The target was a bacterial polyhydroxyalkanoic acid system protein. Its site comprised a largely hydrophobic patch of strand and loop residues and a helical surface bearing tyrosines and lysines, and the binder was a nanobody (VHH).

Target sequence: MGMMKFDIPHSLPKEEVKQRVDQLLQYWGGKYGVKADWQGEGAKIVGKVMGIQMDASFVITDKAVEGEGTDPGMLLRGQAKSYLQKKFGSVLDPSKSLDQVKSSLD

Starting nanobody: QVQLVESGGGMVQPGGSLRLSCAASGFKFGIIFMSWVRRAPGKGPEWVSTIFPGSDYTSYADSVKGRFTISRDNAKNTLYLQMNSLKPEDTALYYCTALQFVYTDDDTDLYIYWGQGTQVTVSS

This is the structural model for those sequences.
Amino acid sequence: MGMMKFDIPHSLPKEEVKQRVDQLLQYWGGKYGVKADWQGEGAKIVGKVMGIQMDASFVITDKAVEGEGTDPGMLLRGQAKSYLQKKFGSVLDPSKSLDQVKSSLD
Amino acid sequence: QVQLVESGGGMVQPGGSLRLSCAASGFKFGIIFMSWVRRAPGKGPEWVSTIFPGSDYTSYADSVKGRFTISRDNAKNTLYLQMNSLKPEDTALYYCTALQFVYTDDDTDLYIYWGQGTQVTVSS
Repeated sequence: MGMMKFDIPHSLPKEEVKQRVDQLLQYWGGKYGVKADWQGEGAKIVGKVMGIQMDASFVITDKAVEGEGTDPGMLLRGQAKSYLQKKFGSVLDPSKSLDQVKSSLD
Repeated sequence: QVQLVESGGGMVQPGGSLRLSCAASGFKFGIIFMSWVRRAPGKGPEWVSTIFPGSDYTSYADSVKGRFTISRDNAKNTLYLQMNSLKPEDTALYYCTALQFVYTDDDTDLYIYWGQGTQVTVSS
């Protein structure tokens, strides 16, 4: 499988973005069994979910989370991008506190 | 609500064949993948095979490659696993599973559904 690019805008300080995204990575780890590792303001996610290699890597910039992840193919790519945009968008919503982000991931 | 019901398990001698079925119903949104997962006595779950929706794209664990064939019949909402050249190590409870995207205003997640399983026993 190939890789698809994603770009999720944000309006938060990078350190706060990292805290929120880390909550999402912990959620995915618990739910799907994927493993995430930070390297500075970049992160890599690797794992197999039902035999499908699900990998991603991204960096946090001043304005966006920019990266790429496993492309599930033409029929599913739109759904996968929409999922990522909504999940990241939810945790990066500036109207939410970090506590609200944590509770939204239960 | 999504339901997955497996059937077609049973006892068979080594070298034999079985065909498992999984009747699927209750889908609200697009299904990403359907898979077979097995659990042998005293062991954790082992992925067997996956098929993508709307295509013939398939993937298999090395231990079953060339012996098992996953397929689907979209008109019947049914997933199949044709198992040939069965070995004692294939003895397990076989589960049908599905991954579904949900992205509504109220819920955005990737859900995993499991059937109850069907027993396959390979012994002489």

All structures and binding outcomes were predicted, and none was measured experimentally. Numbering is sequential along each chain and follows no antibody scheme. Residues belong to the nanobody unless marked as the target's.

In the starting model, framework Trp47 and CDR2 Thr50 hydrogen-bonded to the backbone of target Met50, while Phe33, Phe52 and Pro53 covered nearby hydrophobic residues. CDR3 met the helices, with Phe101 against target Gln79, Ala80 and Tyr83, and Asp109 engaging target Tyr27, Lys31 and Tyr32. Each variant was made from, and compared with, the best design so far (the incumbent).

## Variant 1

Lys28 to Thr and Phe33 to Val, both in CDR1, came out ahead in the prediction and were carried forward. Position 28 had no stable target contact in either form. Valine only grazed target Ile52 and Leu76, where phenylalanine had packed, but Phe52 now reached target Leu76. The smaller residue may have let CDR2 settle closer, although neither mutation was tested alone.

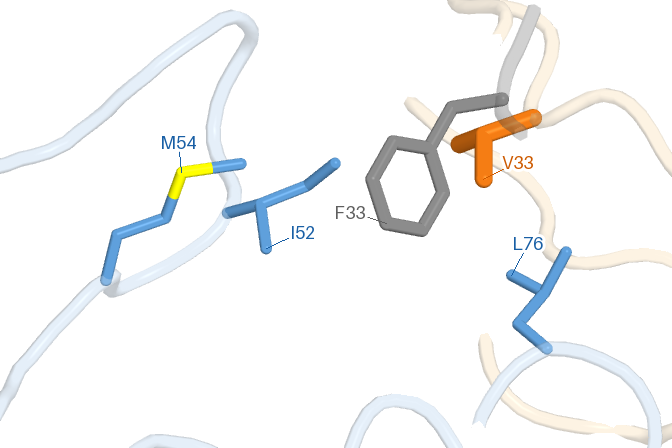
Phe33 to Val, with the old side chain in gray, the new one in orange and target Ile52, Met54 and Leu76 in blue. In every panel, a dashed line is a polar contact in that particular model; the text follows the consensus of the predictions, so the two can differ.

## Variant 2

With Phe101 to Ile and Asp109 to Gln in CDR3, predicted affinity fell, and the incumbent stood. Isoleucine kept contact with target Gln79 and Tyr83 but lost target Ala80. Glutamine replaced the salt bridge to target Lys31 with a hydrogen bond and no longer bonded to target Tyr32. Either reduced packing or the missing charge could have been responsible.

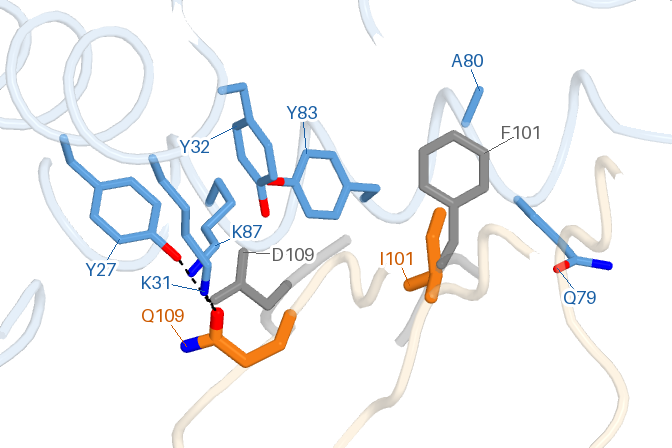
Phe101 to Ile and Asp109 to Gln, with target Tyr27, Lys31, Tyr32, Gln79, Ala80 and Tyr83.

## Variant 3

The CDR3 pair Thr104 to Ala and Asp109 to Ser was predicted to be strongly deleterious and was discarded. The variant could not be placed reliably on the target. Thr104 had only skimmed target Lys86, whereas Asp109 had held a polar network, but the loss could not be assigned to either.

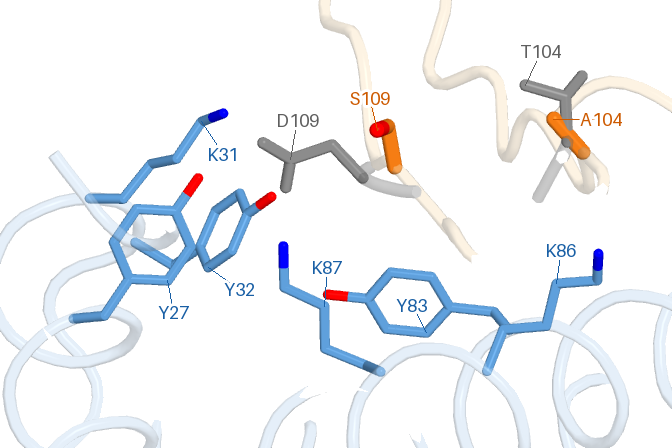
Thr104 to Ala and Asp109 to Ser, overlaid on the earlier pose near target Tyr27, Lys31, Tyr32 and Lys86.

## Variant 4

Ile31 to Phe in CDR1, combined with Phe101 to Tyr, came out far behind in the prediction. No dependable binding mode emerged. Ile31 had rested on target Leu75 and Leu76, and Phe101 on the adjoining helix, so added bulk at either position may have been hard to accommodate.

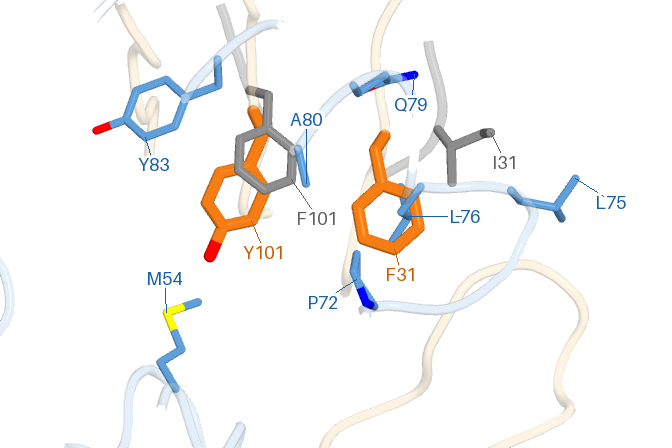
Ile31 to Phe and Phe101 to Tyr, overlaid on the earlier pose near target Leu75, Leu76, Gln79 and Tyr83.

## Variant 5

When Phe52 to Val in CDR2 accompanied Phe101 to Asp, predicted affinity fell sharply. The new geometry was uncertain. Phe52 had contacted target Met1, Ile52, Pro72 and Leu76, so the pair removed aromatic packing from both parts of the site. A carboxylate was also probably costly to bury at position 101.

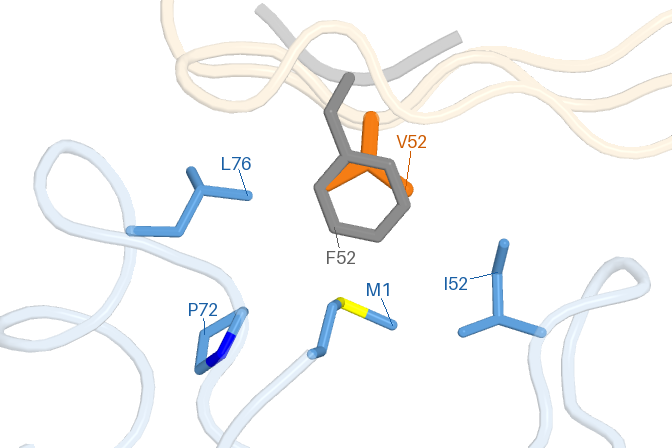
Phe52 to Val, with target Met1, Ile52, Pro72 and Leu76.

## Variant 6

Ile112 to Glu, alone in CDR3, was predicted to be highly deleterious. Isoleucine had packed against target Met50, which glutamate scarcely reached and Trp114 ceased to contact. A new contact between Leu110 and target Tyr83 did not compensate, suggesting that a charge was poorly suited to the methionine's nonpolar surroundings.

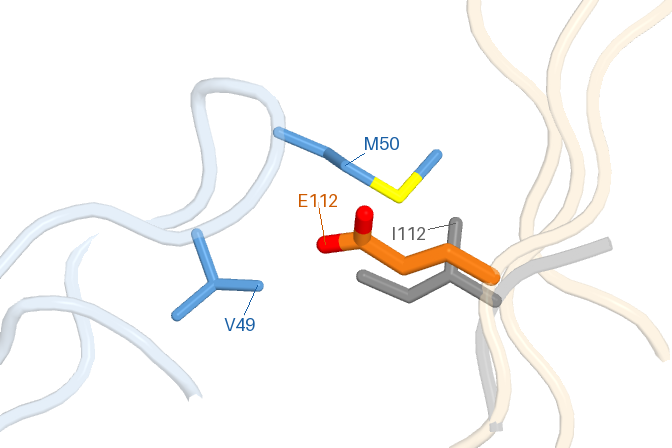
Ile112 to Glu beside target Val49 and Met50.

## Variant 7

Phe52 to Ser, together with Thr108 to Tyr in CDR3, was predicted to be neutral and was not adopted. Serine gave up the ring's hydrophobic contacts and merely brushed target Leu75. Nearby packing shifted, with Tyr57 reaching target Leu75 and Phe101 reaching target Leu76. Tyr108 kept threonine's contacts with target Tyr83 and Lys86, but not its backbone hydrogen bond to target Lys87. Losses and gains may have cancelled.

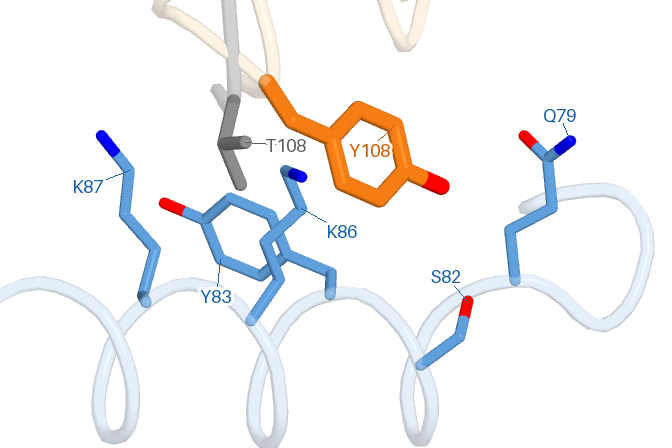
Thr108 to Tyr, with target Ser82, Tyr83, Lys86 and Lys87.

## Variant 8

Combining Phe52 to Gln with Leu99 to Val in CDR3 lowered predicted affinity greatly. Glutamine made only glancing contact with the hydrophobic cluster that phenylalanine had covered. Val99 still lay against target Met50, but Trp114 did not. Thinner nonpolar packing at either location was a plausible cause.

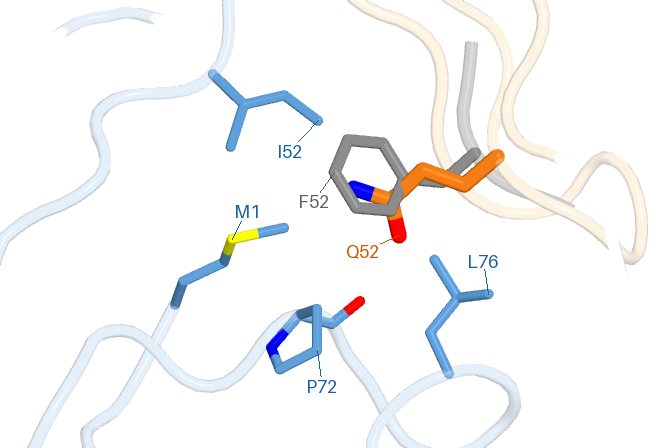
Phe52 to Gln among target Met1, Ile52, Pro72 and Leu76.

## Variant 9

Thr108 to Tyr on its own was predicted to be beneficial and entered the incumbent. The ring extended packing from target Tyr83 and Lys86 to target Ser82, which Tyr103 released. The backbone hydrogen bond to target Lys87 was absent, but Asp109 gained a salt bridge to that lysine. Broader coverage of the helix probably helped, and the result implied that Ser52 had offset this benefit in variant 7.

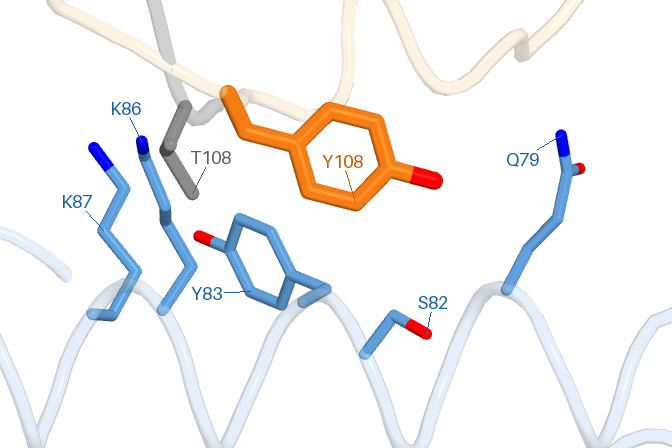
Thr108 to Tyr alongside target Gln79, Ser82, Tyr83, Lys86 and Lys87.

## Variant 10

After Gln100 to Ala and Tyr111 to Asp in CDR3, predicted affinity rose, and both were retained. Neither original residue had a persistent target contact, nor did Ala100. Asp111 formed a salt bridge with target Lys31, while Trp114 lost contact with target Met50. The added charge pair offered the simplest explanation, although a contribution from alanine could not be excluded.

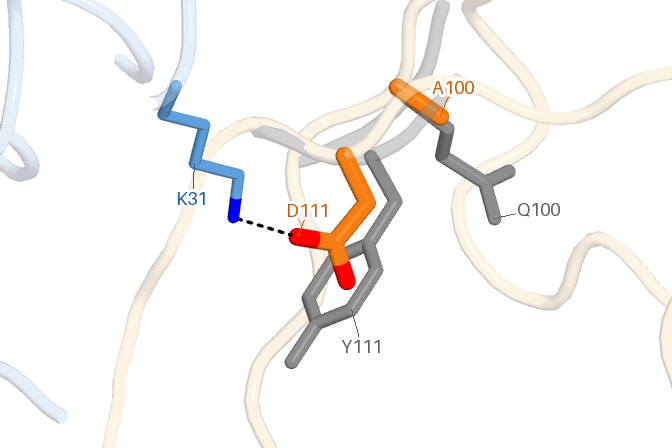
Gln100 to Ala and Tyr111 to Asp, with target Lys31.

## Variant 11

Ser59 to Gly in CDR2 and Tyr108 to Arg came out far behind the new incumbent in the prediction. Glycine lost a marginal contact with target Gly51. Arginine kept none of tyrosine's contacts, and the salt bridges from Asp107 and Asp109 to target Lys87 disappeared. A positive charge may have been unwelcome near the target's lysines.

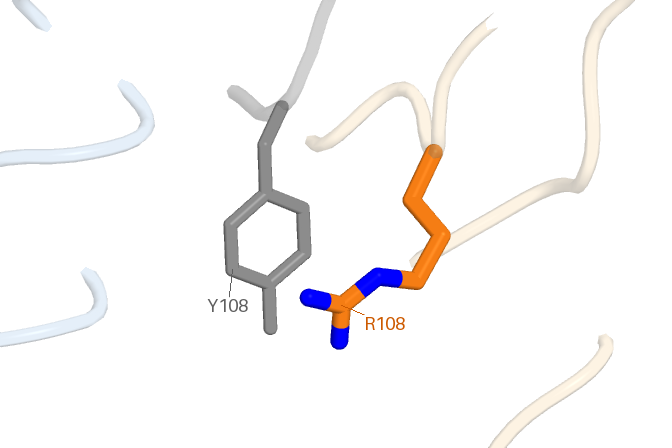
Tyr108 to Arg, with the old binder overlaid on the new pose and no target residue near enough to draw.

## Variant 12

Leu99 to Ile with Phe101 to Val was predicted to be deleterious. Position 99 remained against target Met50. Valine, however, lost target Ala80 and Tyr83 and hardly reached target Gln79, suggesting that it was too short to replace the ring.

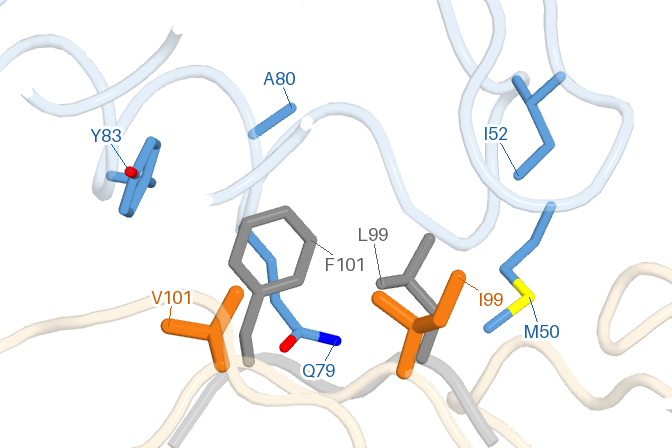
Leu99 to Ile and Phe101 to Val, with target Met50, Gln79, Ala80 and Tyr83.

## Variant 13

Phe29 to Ser in CDR1 caused a large fall in predicted affinity. Phenylalanine had made no lasting target contact and serine only grazed target Gln79, so the effect was probably indirect, perhaps through loop shape. Phe52 and Pro53 lost target Leu76, and Asp109 lost its bond to target Tyr32. New contacts from Ile32, Val33 and Ser35 did not make up the difference.

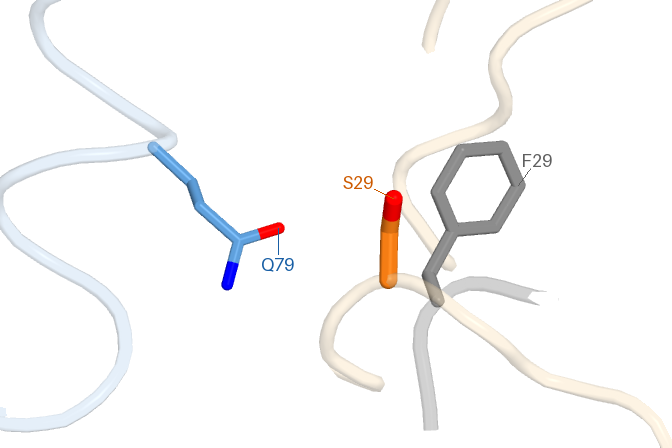
Phe29 to Ser near target Gln79.

## Variant 14

Pro53 to Thr in CDR2 was predicted to be strongly deleterious. Proline had rested on target Leu76, whereas threonine made no stable contact. Phe52 also left that leucine, and Trp47 lost its packing and hydrogen bond with target Met50. Proline's rigid ring may have held CDR2 in position.

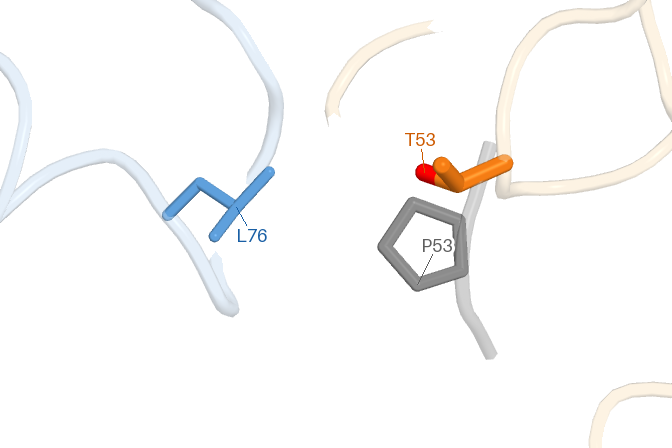
Pro53 to Thr beside target Leu76.

## Variant 15

Pro53 to Val likewise came out far behind in the prediction. Positions 52 and 53 again lost target Leu76, and Ile32 moved onto it, as in the previous two variants. Because valine is nonpolar, the result pointed to proline's shape and backbone restraint more than to hydrophobicity alone.

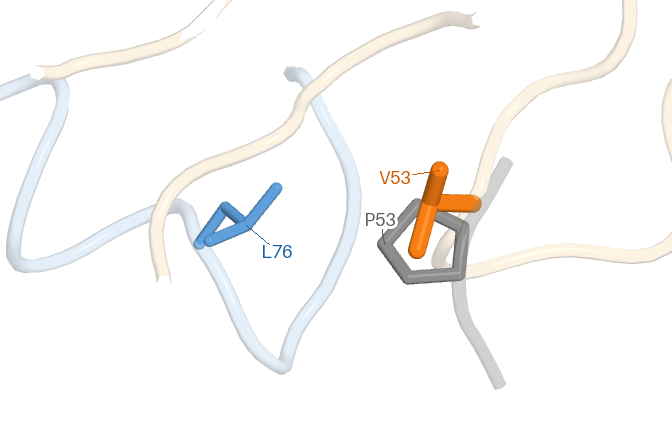
Pro53 to Val beside target Leu76.

## Variant 16

With Phe101 to Leu and Asp106 to Tyr in CDR3, predicted affinity fell steeply. Leucine retained only target Gln79, and position 106 stayed out of steady contact. Tyr108 lost target Ser82 and Asp109 its bond to target Tyr32, consistent with a loop displacement that either mutation could have caused.

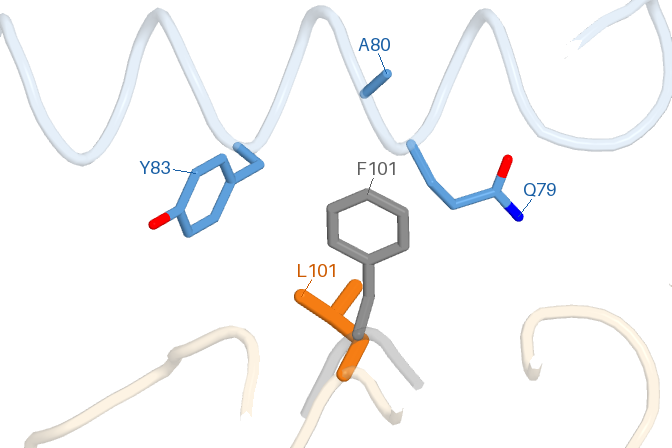
Phe101 to Leu, with target Gln79, Ala80 and Tyr83.

## Variant 17

Tyr108 to Val and Asp109 to Ser left predicted affinity about unchanged, and the incumbent was kept. Valine packed against target Tyr83, Lys86 and Lys87, preserving a backbone hydrogen bond to the last that the incumbent had regained. Serine lost aspartate's hydrogen bonds to the target's tyrosines and its salt bridges to target Lys31 and Lys87. The contacts did not explain why this was tolerated.

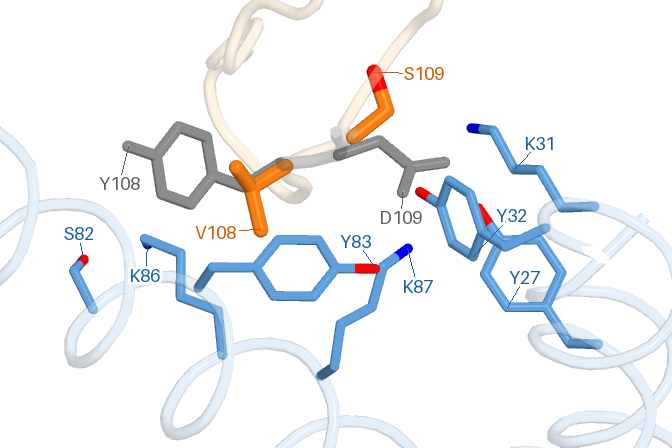
Tyr108 to Val and Asp109 to Ser, with target Tyr27, Lys31, Tyr32, Tyr83, Lys86 and Lys87.

## Variant 18

Ser35 to Arg in CDR1 and Gly54 to Tyr in CDR2 were together predicted to be severely deleterious. Arginine, like serine, contacted target Met50, and tyrosine packed against target Leu75, which glycine had only skimmed. Trp47, however, lost its hold on target Met50 and Gly51. The added bulk may have pushed the framework away from this loop.

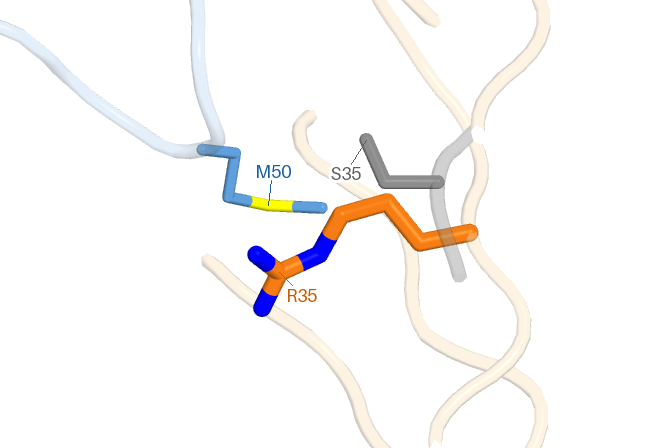
Ser35 to Arg next to target Met50.

## Final design and target preferences

Variant 10 was the best design and came out far ahead of the start in the prediction. It carried Lys28 to Thr, Phe33 to Val, Gln100 to Ala, Thr108 to Tyr and Tyr111 to Asp, and its interface was modelled with confidence.

Final nanobody: QVQLVESGGGMVQPGGSLRLSCAASGFTFGIIVMSWVRRAPGKGPEWVSTIFPGSDYTSYADSVKGRFTISRDNAKNTLYLQMNSLKPEDTALYYCTALAFVYTDDDYDLDIYWGQGTQVTVSS

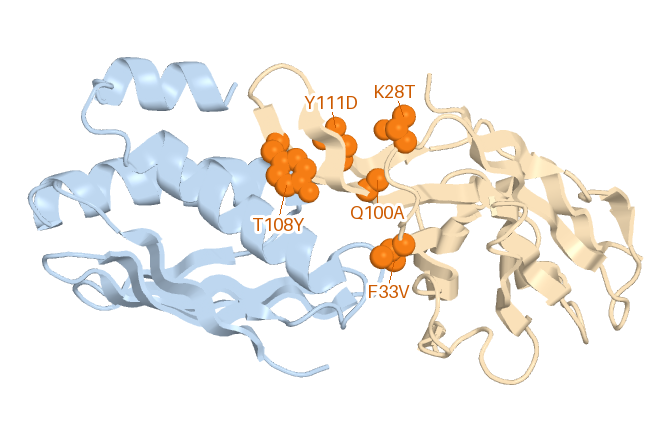
The final complex, with the target in pale blue, the nanobody in pale orange and side chains differing from the start as orange spheres.

At the hydrophobic patch, the predictions favored close nonpolar packing, with Phe52 and Pro53 against target Leu76 and Leu99 against target Met50, whose backbone was held by Trp47 and Thr50. They preferred isoleucine to an acid at position 112 and supported keeping Phe29 despite its lack of direct contact.

Along the helices, the predictions favored phenylalanine at 101, although it was never changed alone, and an uncharged packing residue at 108, where tyrosine improved on threonine. The best model placed aspartates at 107, 109 and 111 opposite target Lys31 and Lys87, though Asp109 was dispensable in a design containing Val108 and Asp111. The clearest changes to avoid, as computed, were replacing Pro53, shrinking Phe29 to serine and placing glutamate at 112. Paired mutations also argued, less directly, against smaller or polar residues at 52, arginine at 108 and added bulk at 35 and 54.